The target is a DUF6287 domain-containing protein from Streptococcus.

Target sequence: MASEQTSSGDLNIDQILNGDYTSLAGTWKNGRGQTFEFSDEGMLEGMNISSPRESSYGTVTLACGAANGAPGGFAIEVYPTGVKNPKGDHSDSSQTRLIAGQQFIDFPAEAYYYRE

Starting antibody Fv, numbered sequentially along each chain: VH: DVQLQESGPSLVKPSQTLSLTCSVTGDSIKRKYWSWIRKFPGNRLEYMGYVISKGDTHYNPSLKSRISITRDTSKNQYYLDLNSVTTEDTATYYCANGRLDYWGQGTLVTVSA VL: DIVLTQSPATLSVTPGNSVSLSCRASQSVIMFLHWYQQKSHESPRLLIKAASERVSGIPSRFSGSGSGTDFTLSINSVETEDFGMYFCQQDFNNSYTFGGGTKLEIK

Structure prediction before any mutation:
């Protein structure tokens, strides 16, 4: 039986760009112990994920706002394997990872979320 | 490159349905978002809505009772129907991709008795 | 409903001078704010996406800045082909709205 369950391609960027977030499903954890828990449909509890857009350097940016429309929220930037943050990349780029924030900057290594 | 082209009547009578076609080349409408936008006299832009893969739609709430966006993937076309038009619906209508980085040339639709 | 307010409504400038155009959102859109140019008899053209990312092929004299509620489009050394309308647009939280526009015209 083949045992390969995840790879750098377990995210489906084309589906994400088309509004299907199911490949995000599961738990992602950063070096500070913070987590994202995505449902089987790739959604966060109480939040809407929308407005997927590919960046000029190969990431995908997602808008995460409150499901009830309340002000506030953040962006998620999805880094496929091999794609680096052009502002400086302290992550393990051999893995798919996420960053969350209000703008794109050079982030410390522990800010990046990896699939658990 | 993606190219989009609007087609349809330029004159519609009040209370009728405004119907437009967007023909897309250079990409498949089976994927991604496909949008309709209009520009009123006086340079005000209004986002009308989109259709996405599998035919799901999202509409501007101000139009939701009157708007329908549909598609025909075999023709690589998507459509705007706006019901019960009034003179306030006179505008230049554009089709565009979901990211709004490729736009059609626009078509002026005048609503007049 | 997120309202985008652009100012000024009209900006008269002599070619060669620099200008800044303002867009203010009624609530935070994070960086999900985009800038378009529309010249007479043309379709809108995307200049800047995600507040500050210049689209490929757009001249370097165009730049964008800001986040949250306050955004600026800057044009350094305006050229005669830059005259026309400028719109901001947001797509945060599956909401899509445009600002009212700024007309850039020759002084």
């Amino acid at each position: 039986m083949a045992s390969e369950q995840t790879s750098s391609g377990d995210l489906n960027i084309d589906q994400i760009l088309n509004g299907d977030y199911t490949s995000l499903a599961g738990t992602w954890k950063n070096g500070r112990g913070q987590t994202f828990e995505f449902s089987d449909e790739g959604m966060l509890e109480g939040m809407n994920i929308s407005s997927p857009r590919e960046s000029s350097y190969g990431t995908v940016t997602l808008a995460c706002g409150a499901a009830n429309g309340a002000p506030g929220g953040f962006a998620i930037e999805v880094y496929p394997t091999g794609v680096k943050n052009p502002k400086g990349d302290h992550s393990d780029s051999s893995q798919t990872r996420l960053i969350a924030g209000q703008q794109f900057i050079d982030f410390p290594a522990e800010a990046y979320y990896y699939r658990e | 490159d993606v190219q989009l082209q609007e087609s349809g009547p330029s004159l519609v009578k009040p209370s009728q349905t405004l119907s437009l076609t967007c023909s897309v080349t250079g990409d498949s409408i089976k994927r991604k978002y496909w949008s309709w936008i209009r520009k009123f006299p006086g340079n005000r832009l209004e986002y009308m809505g989109y259709v996405i893969s599998k035919g799901d739609t999202h509409y501007n709430p101000s139009l939701k009772s009157r708007i329908s966006i549909t598609r025909d993937t075999s023709k690589n076309q998507y459509y705007l129907d706006l019901n019960s038009v009034t003179t306030e619906d006179t505008a230049t209508y554009y089709c565009a991709n979901g990211r709004l980085d490729y736009w059609g040339q626009g078509t002026l639709v005048t609503v007049s008795a | 409903d997120i309202v985008l307010t652009q100012s000024p409504a009209t900006l008269s400038v002599t070619p060669g001078n620099s200008v800044s155009l303002s867009c203010r959102a009624s609530q935070s859109v994070i960086m999900f704010l985009h800038w378009y140019q529309q010249k007479s008899h043309e379709s809108p053209r995307l200049l800047i996406k995600a507040a500050s990312e210049r689209v490929s092929g757009i001249p370097s004299r165009f730049s964008g800045s800001g986040s949250g509620t306050d955004f600026t489009l800057s044009i350094n050394s305006v050229e005669t082909e830059d005259f026309g309308m400028y719109f901001c647009q947001q797509d945060f939280n599956n909401s899509y709205t445009f600002g009212g526009g700024t007309k850039l015209e020759i002084k």

All structures and binding effects described here are computed predictions, not laboratory measurements.

## Variant 1

Would the heavy-chain Y33N and R99N variant be a stronger or a weaker binder than the starting design?

Result: Stronger, by prediction, and it becomes the template, the best design so far and the base for further mutations. Heavy-chain Y33 rests against target N18 and P52, whereas asparagine only grazes N18. Heavy-chain N99 keeps arginine's backbone hydrogen bond and packing with target R53. Removing a positive charge beside R53 may help, but neither mutation is tested alone.

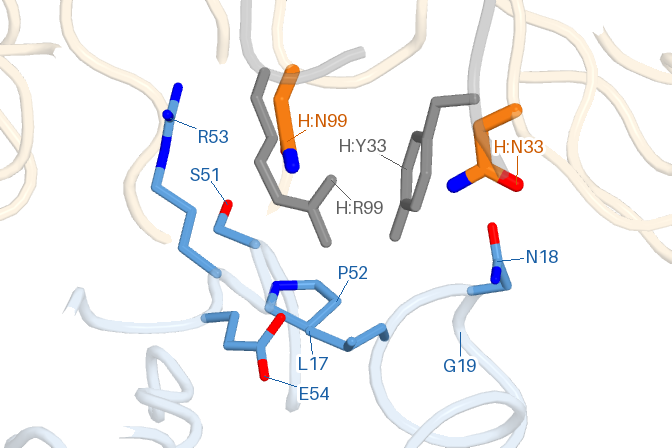
Heavy-chain Y33N and R99N near target N18, P52 and R53, with old side chains gray, new ones orange and target residues blue. These views use one predicted model apiece and draw its polar contacts as dashes; the discussion ignores those that don't recur across predictions.

## Variant 2

Should we worry that heavy-chain K32N with light-chain Q27F and D91N might wreck binding?

Result: Yes, binding is predicted to worsen sharply. No reliable bound arrangement emerges. In the template, heavy-chain K32 grazes target N18, light-chain Q27 lies against target P71, and light-chain D91 forms a salt bridge with target R53. Neutralizing that aspartate is a plausible cause.

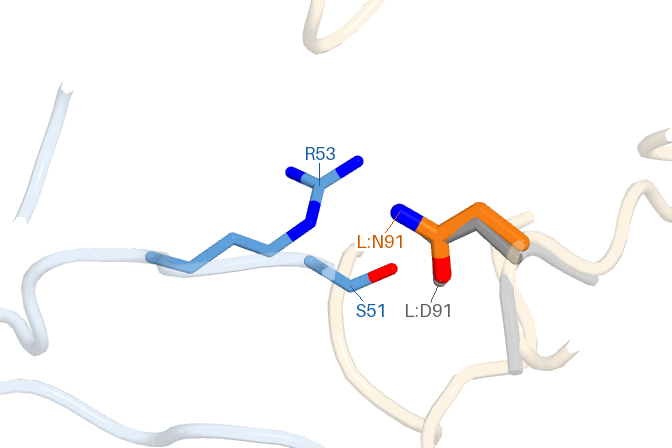
Light-chain D91N, overlaid on the template's pose, near target S51 and R53.

## Variant 3

Can you tell whether heavy-chain S53N with light-chain N93F makes a weaker binder?

Result: Yes, a far weaker one is predicted. Light-chain N93 hydrogen-bonds to target N48 and the A66 backbone, which a phenylalanine side chain cannot do. Heavy-chain S53 bonds to the target's N18 backbone. Neither replacement holds a steady contact, and the antibody shifts.

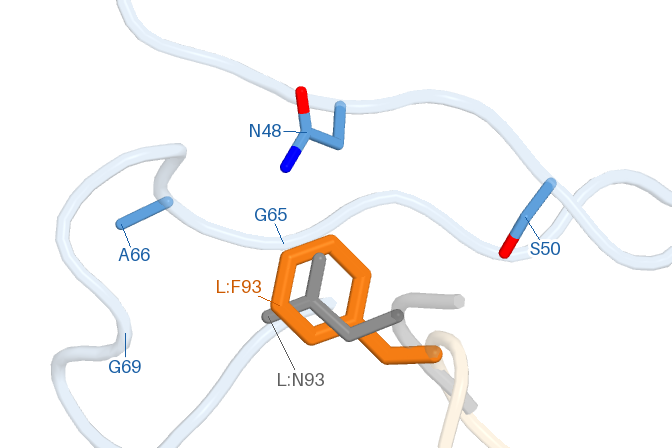
Light-chain N93F near target N48, G65 and A66.

## Variant 4

Would light-chain F92Q give a stronger or a weaker candidate?

Result: Much weaker, the prediction says. The ring covers target A63, C64 and G65, while glutamine only skims S50, S51 and A63. Neighboring light-chain N93 also loses its bond to target N48. A flat, nonpolar face probably suits these small residues better than a flexible amide.

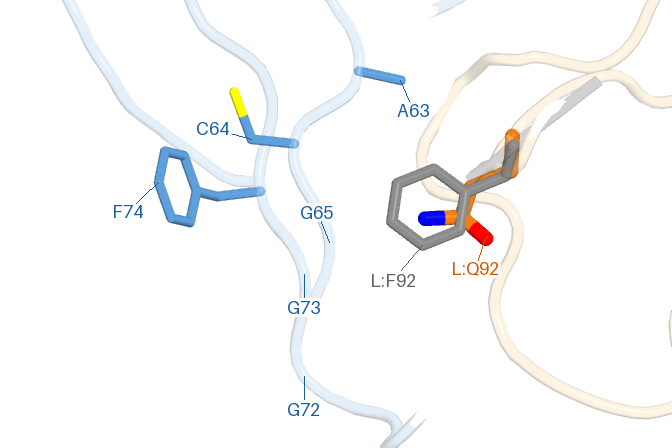
Light-chain F92Q beside target A63, C64 and G65.

## Variant 5

Is there reason to fear for binding with heavy-chain K32Y plus light-chain H34E and D91L?

Result: Yes, predicted binding falls steeply. Light-chain E34 gains a salt bridge to target R53, but light-chain L91 forfeits one and the antibody shifts. Heavy-chain position 32 still only brushes target N18. An acid elsewhere apparently cannot stand in for light-chain D91 in this combination.

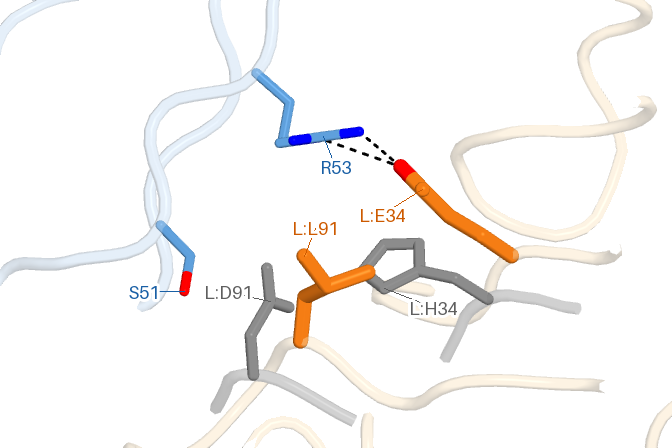
Light-chain D91L and H34E near target S51 and R53.

## Variant 6

Might heavy-chain K32Y with light-chain H34K and K49W make this a weaker binder?

Result: Yes, far weaker as modelled. The antibody cannot be placed with confidence, so any explanation is tentative. Light-chain H34K would put a positive charge beside target R53, and K49W removes the lysine that hydrogen-bonds to the target's E54 backbone.

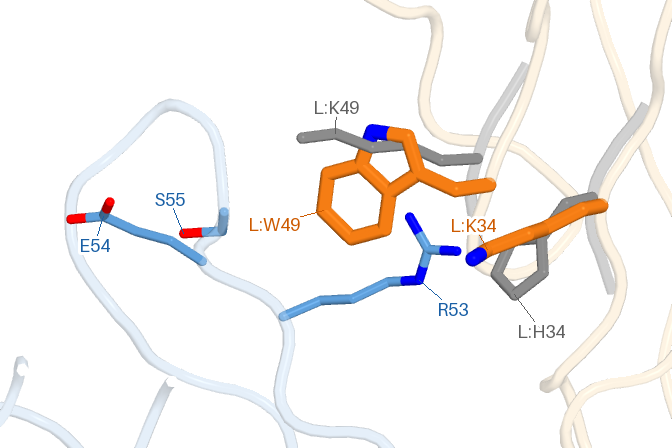
Light-chain K49W and H34K, overlaid on the template's pose, near target R53, E54 and S55.

## Variant 7

Would the light-chain F92L variant bind more strongly or more weakly?

Result: Far more weakly, by prediction. Leucine only brushes target S50, S51 and A63, and light-chain N93 loses its hold on target G65 and A66. Since both leucine and glutamine fall short, the ring's shape seems to matter beyond its hydrophobicity.

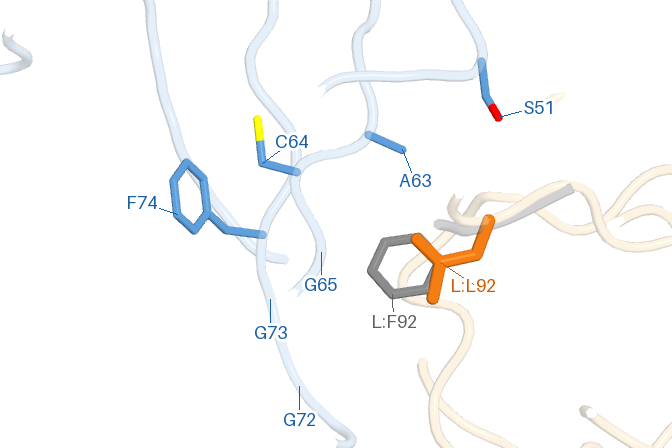
Light-chain F92L near target S51, A63, C64 and G65.

## Variant 8

Should we worry that light-chain E53D might spoil binding?

Result: No, it is predicted to enhance it, and this becomes the template. Glutamate bonds only to the backbone of target S56. Aspartate keeps that bond, adds one to the serine's side chain and nestles against it. Light-chain K49 gains contact with target S55, though light-chain Q27 leaves target P71. The shorter acid appears to fit this loop more closely.

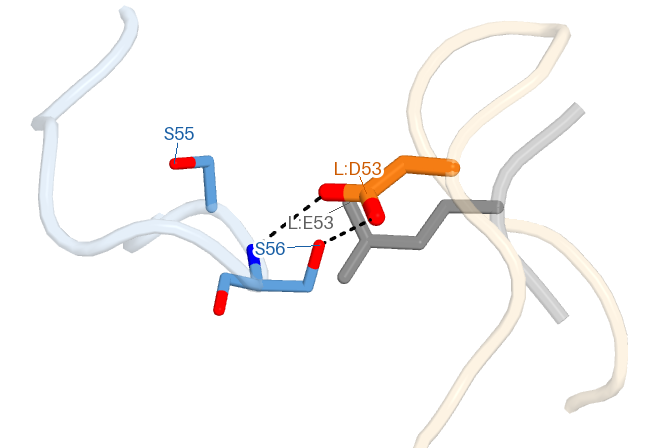
Light-chain E53D beside target S55 and S56.

## Variant 9

Would you say heavy-chain S53L with light-chain I30V and D53N makes a weaker binder?

Result: Yes, a weaker binder is expected. Light-chain N53 loses the bonds to target S56 and merely grazes S55. Light-chain V30 gives up target G73, and heavy-chain L53 loses a faint contact with target N18. The missing hydrogen bonds are the likeliest cost.

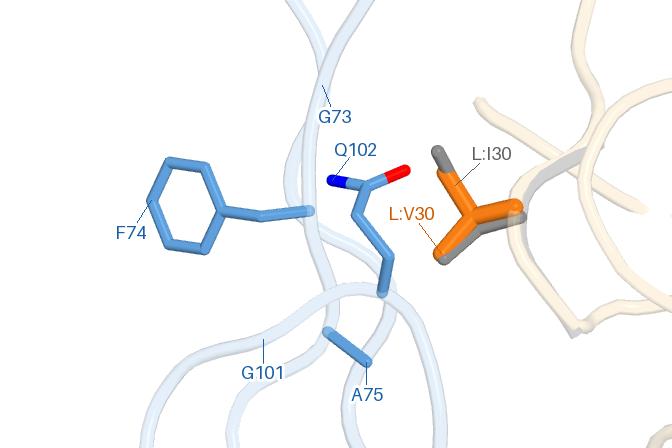
Light-chain I30V near target G73, F74 and Q102.

## Variant 10

Would heavy-chain R31D with light-chain D53F and D91S be a stronger or a weaker candidate?

Result: Much weaker, as computed. No dependable complex is found. The light chain gives up the acids that engage target S56 and R53, and either loss could matter. So could the charge reversal at heavy-chain position 31, whose backbone bonds to target N18 in the template.

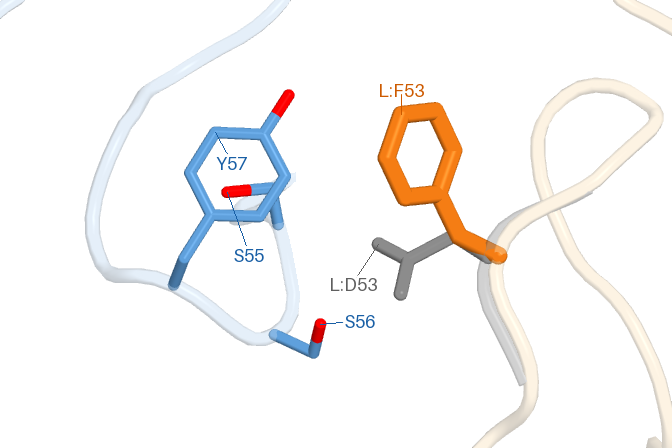
Light-chain D53F, overlaid on the template's pose, near target S55, S56 and Y57.

## Variant 11

Need we be concerned that light-chain H34D and Y96D might ruin binding?

Result: Yes, a large drop is predicted. Light-chain D34 turns histidine's packing against target R53 into a salt bridge, but heavy-chain D101 loses its own bridge to R53 and heavy-chain N99 its backbone bond. Light-chain D96 loses tyrosine's slight contact with target S51. The added acid may compete with the arginine's existing partners.

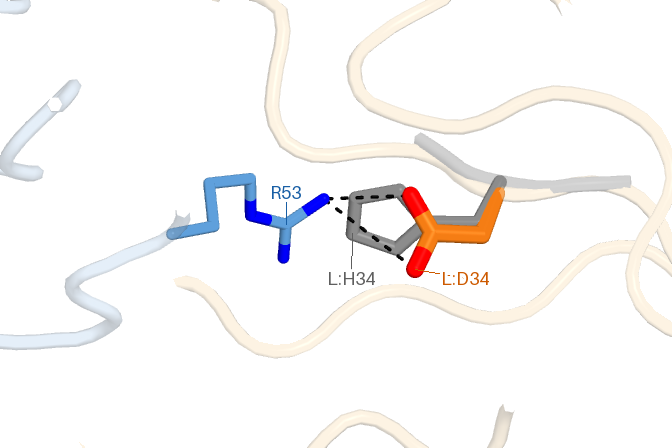
Light-chain H34D beside target R53.

## Variant 12

Do you suppose heavy-chain N33D with light-chain F32E weakens the binder?

Result: Yes, greatly, according to the prediction. Its placement on the target becomes uncertain. In the template, light-chain F32 lies across target T61, L62, A63 and A75, while heavy-chain N33 hardly reaches target N18. Putting a charge on that largely nonpolar patch is probably the greater penalty.

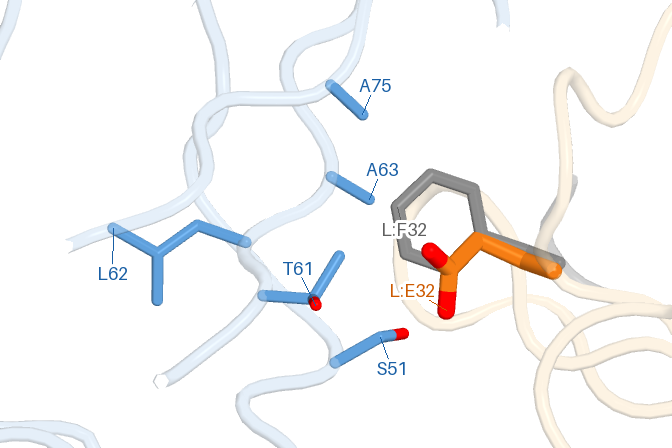
Light-chain F32E, overlaid on the template's pose, near target T61, L62, A63 and A75.

## Variant 13

Would heavy-chain R31I with light-chain D53Y and D91K strengthen or weaken binding?

Result: It is predicted to weaken it severely. No trustworthy binding mode appears. Light-chain K91 would face target R53 with a like charge, and light-chain Y53 may be too bulky beside target S56. The heavy-chain mutation's share cannot be separated.

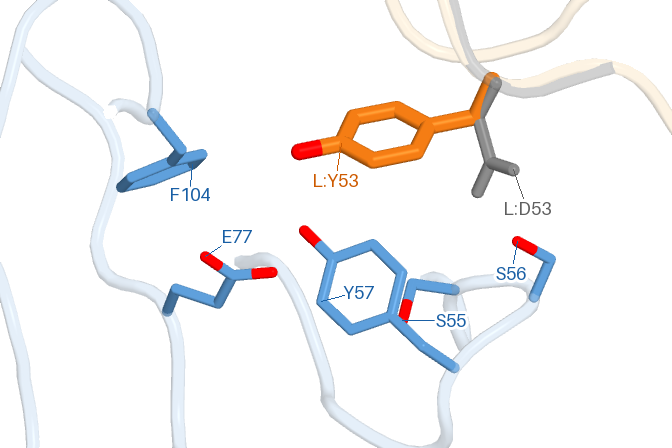
Light-chain D53Y, overlaid on the template's pose, near target S55, S56 and Y57.

## Variant 14

Should we fear that light-chain D53I and F92Y might damage binding?

Result: Yes, modelled binding is far worse. Light-chain I53 lets go of target S56. Light-chain Y92 keeps target G65 and gains a hydrogen bond to the G73 backbone, but no longer covers A63, C64 or G72. Heavy-chain D101 also loses its bridge to target R53. The new bond apparently cannot repay these losses, though tyrosine is not tested alone.

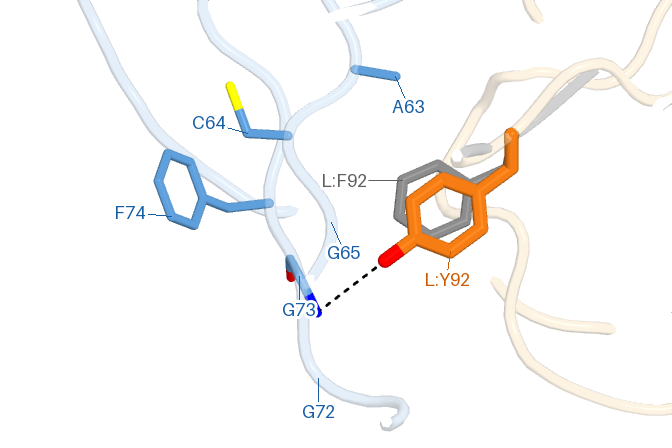
Light-chain F92Y near target A63, G65, G72 and G73.

## Variant 15

Can you tell whether heavy-chain R31E and N99G make a weaker binder?

Result: Yes, a much weaker one is predicted. Heavy-chain E31 retains the backbone bond to target N18. Heavy-chain G99, however, scarcely meets target R53, and the salt bridge from heavy-chain D101 disappears. Glycine may leave this loop too flexible to hold the arginine.

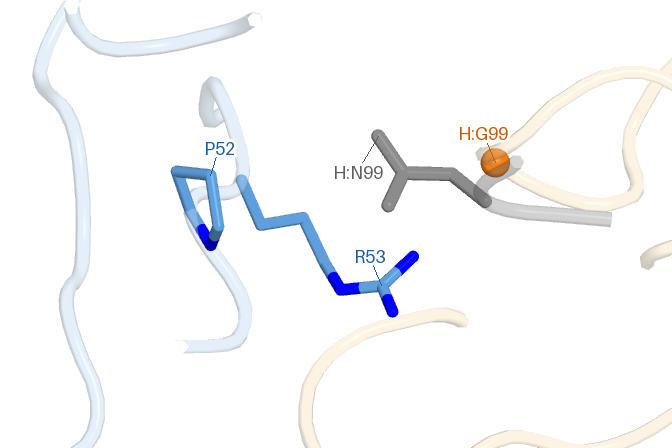
Heavy-chain N99G beside target P52 and R53.

## Variant 16

Would the light-chain I30V, M31V and N94F variant be a stronger or a weaker candidate?

Result: Stronger, by prediction, and it becomes the template. Light-chain F94 settles against target N48 and S50, which asparagine only brushes, and light-chain N93 gains a backbone bond to target S50. The valines touch less: light-chain V30 keeps target F74 and Q102 but loses G73, and light-chain V31 keeps only target F104. The new ring may explain the gain, but no variant isolates it.

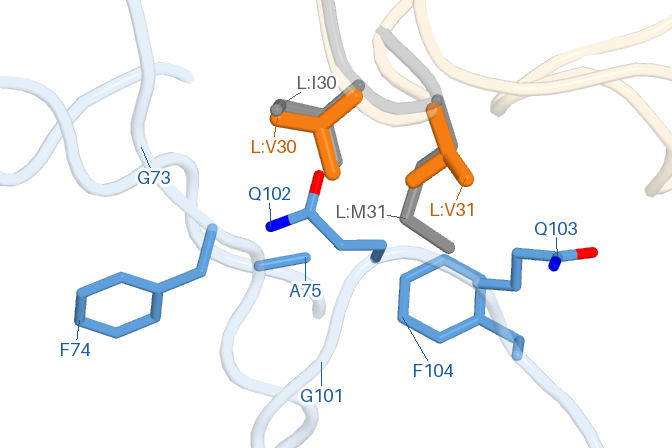
Light-chain I30V and M31V near target F74, Q102 and F104.

## What the predictions favor

The best design carries heavy-chain Y33N and R99N with light-chain I30V, M31V, E53D and N94F. It is predicted to bind far better than the starting design, with a confidently modelled interface.

Final sequence: VH: DVQLQESGPSLVKPSQTLSLTCSVTGDSIKRKNWSWIRKFPGNRLEYMGYVISKGDTHYNPSLKSRISITRDTSKNQYYLDLNSVTTEDTATYYCANGNLDYWGQGTLVTVSA VL: DIVLTQSPATLSVTPGNSVSLSCRASQSVVVFLHWYQQKSHESPRLLIKAASDRVSGIPSRFSGSGSGTDFTLSINSVETEDFGMYFCQQDFNFSYTFGGGTKLEIK

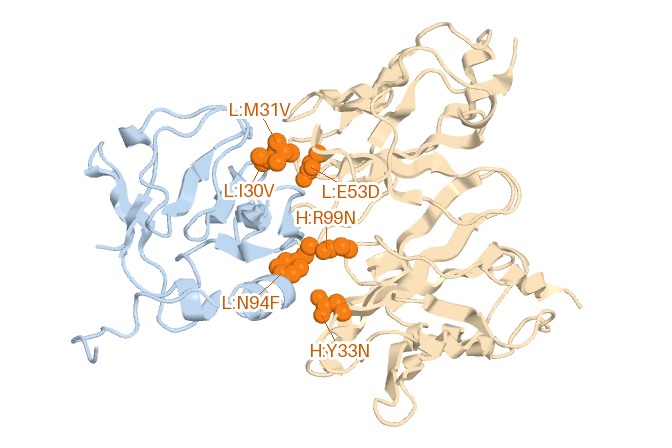
The whole final complex, with the target pale blue, the binder pale orange and side chains that differ from the start as orange spheres.

The light chain carries most of the modelled interface. The predictions favor phenylalanine at light-chain 32 and 92, over the patch around target A63, with nonpolar side chains at light-chain 30, 31 and 94. They also favor short polar side chains: light-chain D53 for target S56, and light-chain N93 for target N48 and A66. Light-chain K49 adds a bond to the target's E54 backbone.

Target R53 appears best served by salt bridges from light-chain D91 and heavy-chain D101, with neutral heavy-chain N99 and light-chain H34 alongside.

The clearest thing to avoid is losing the ring at light-chain 92. On the less direct evidence of combined mutations, the predictions also disfavor charges at light-chain 32 or 34, glycine at heavy-chain 99, and replacing light-chain D53, D91 or N93.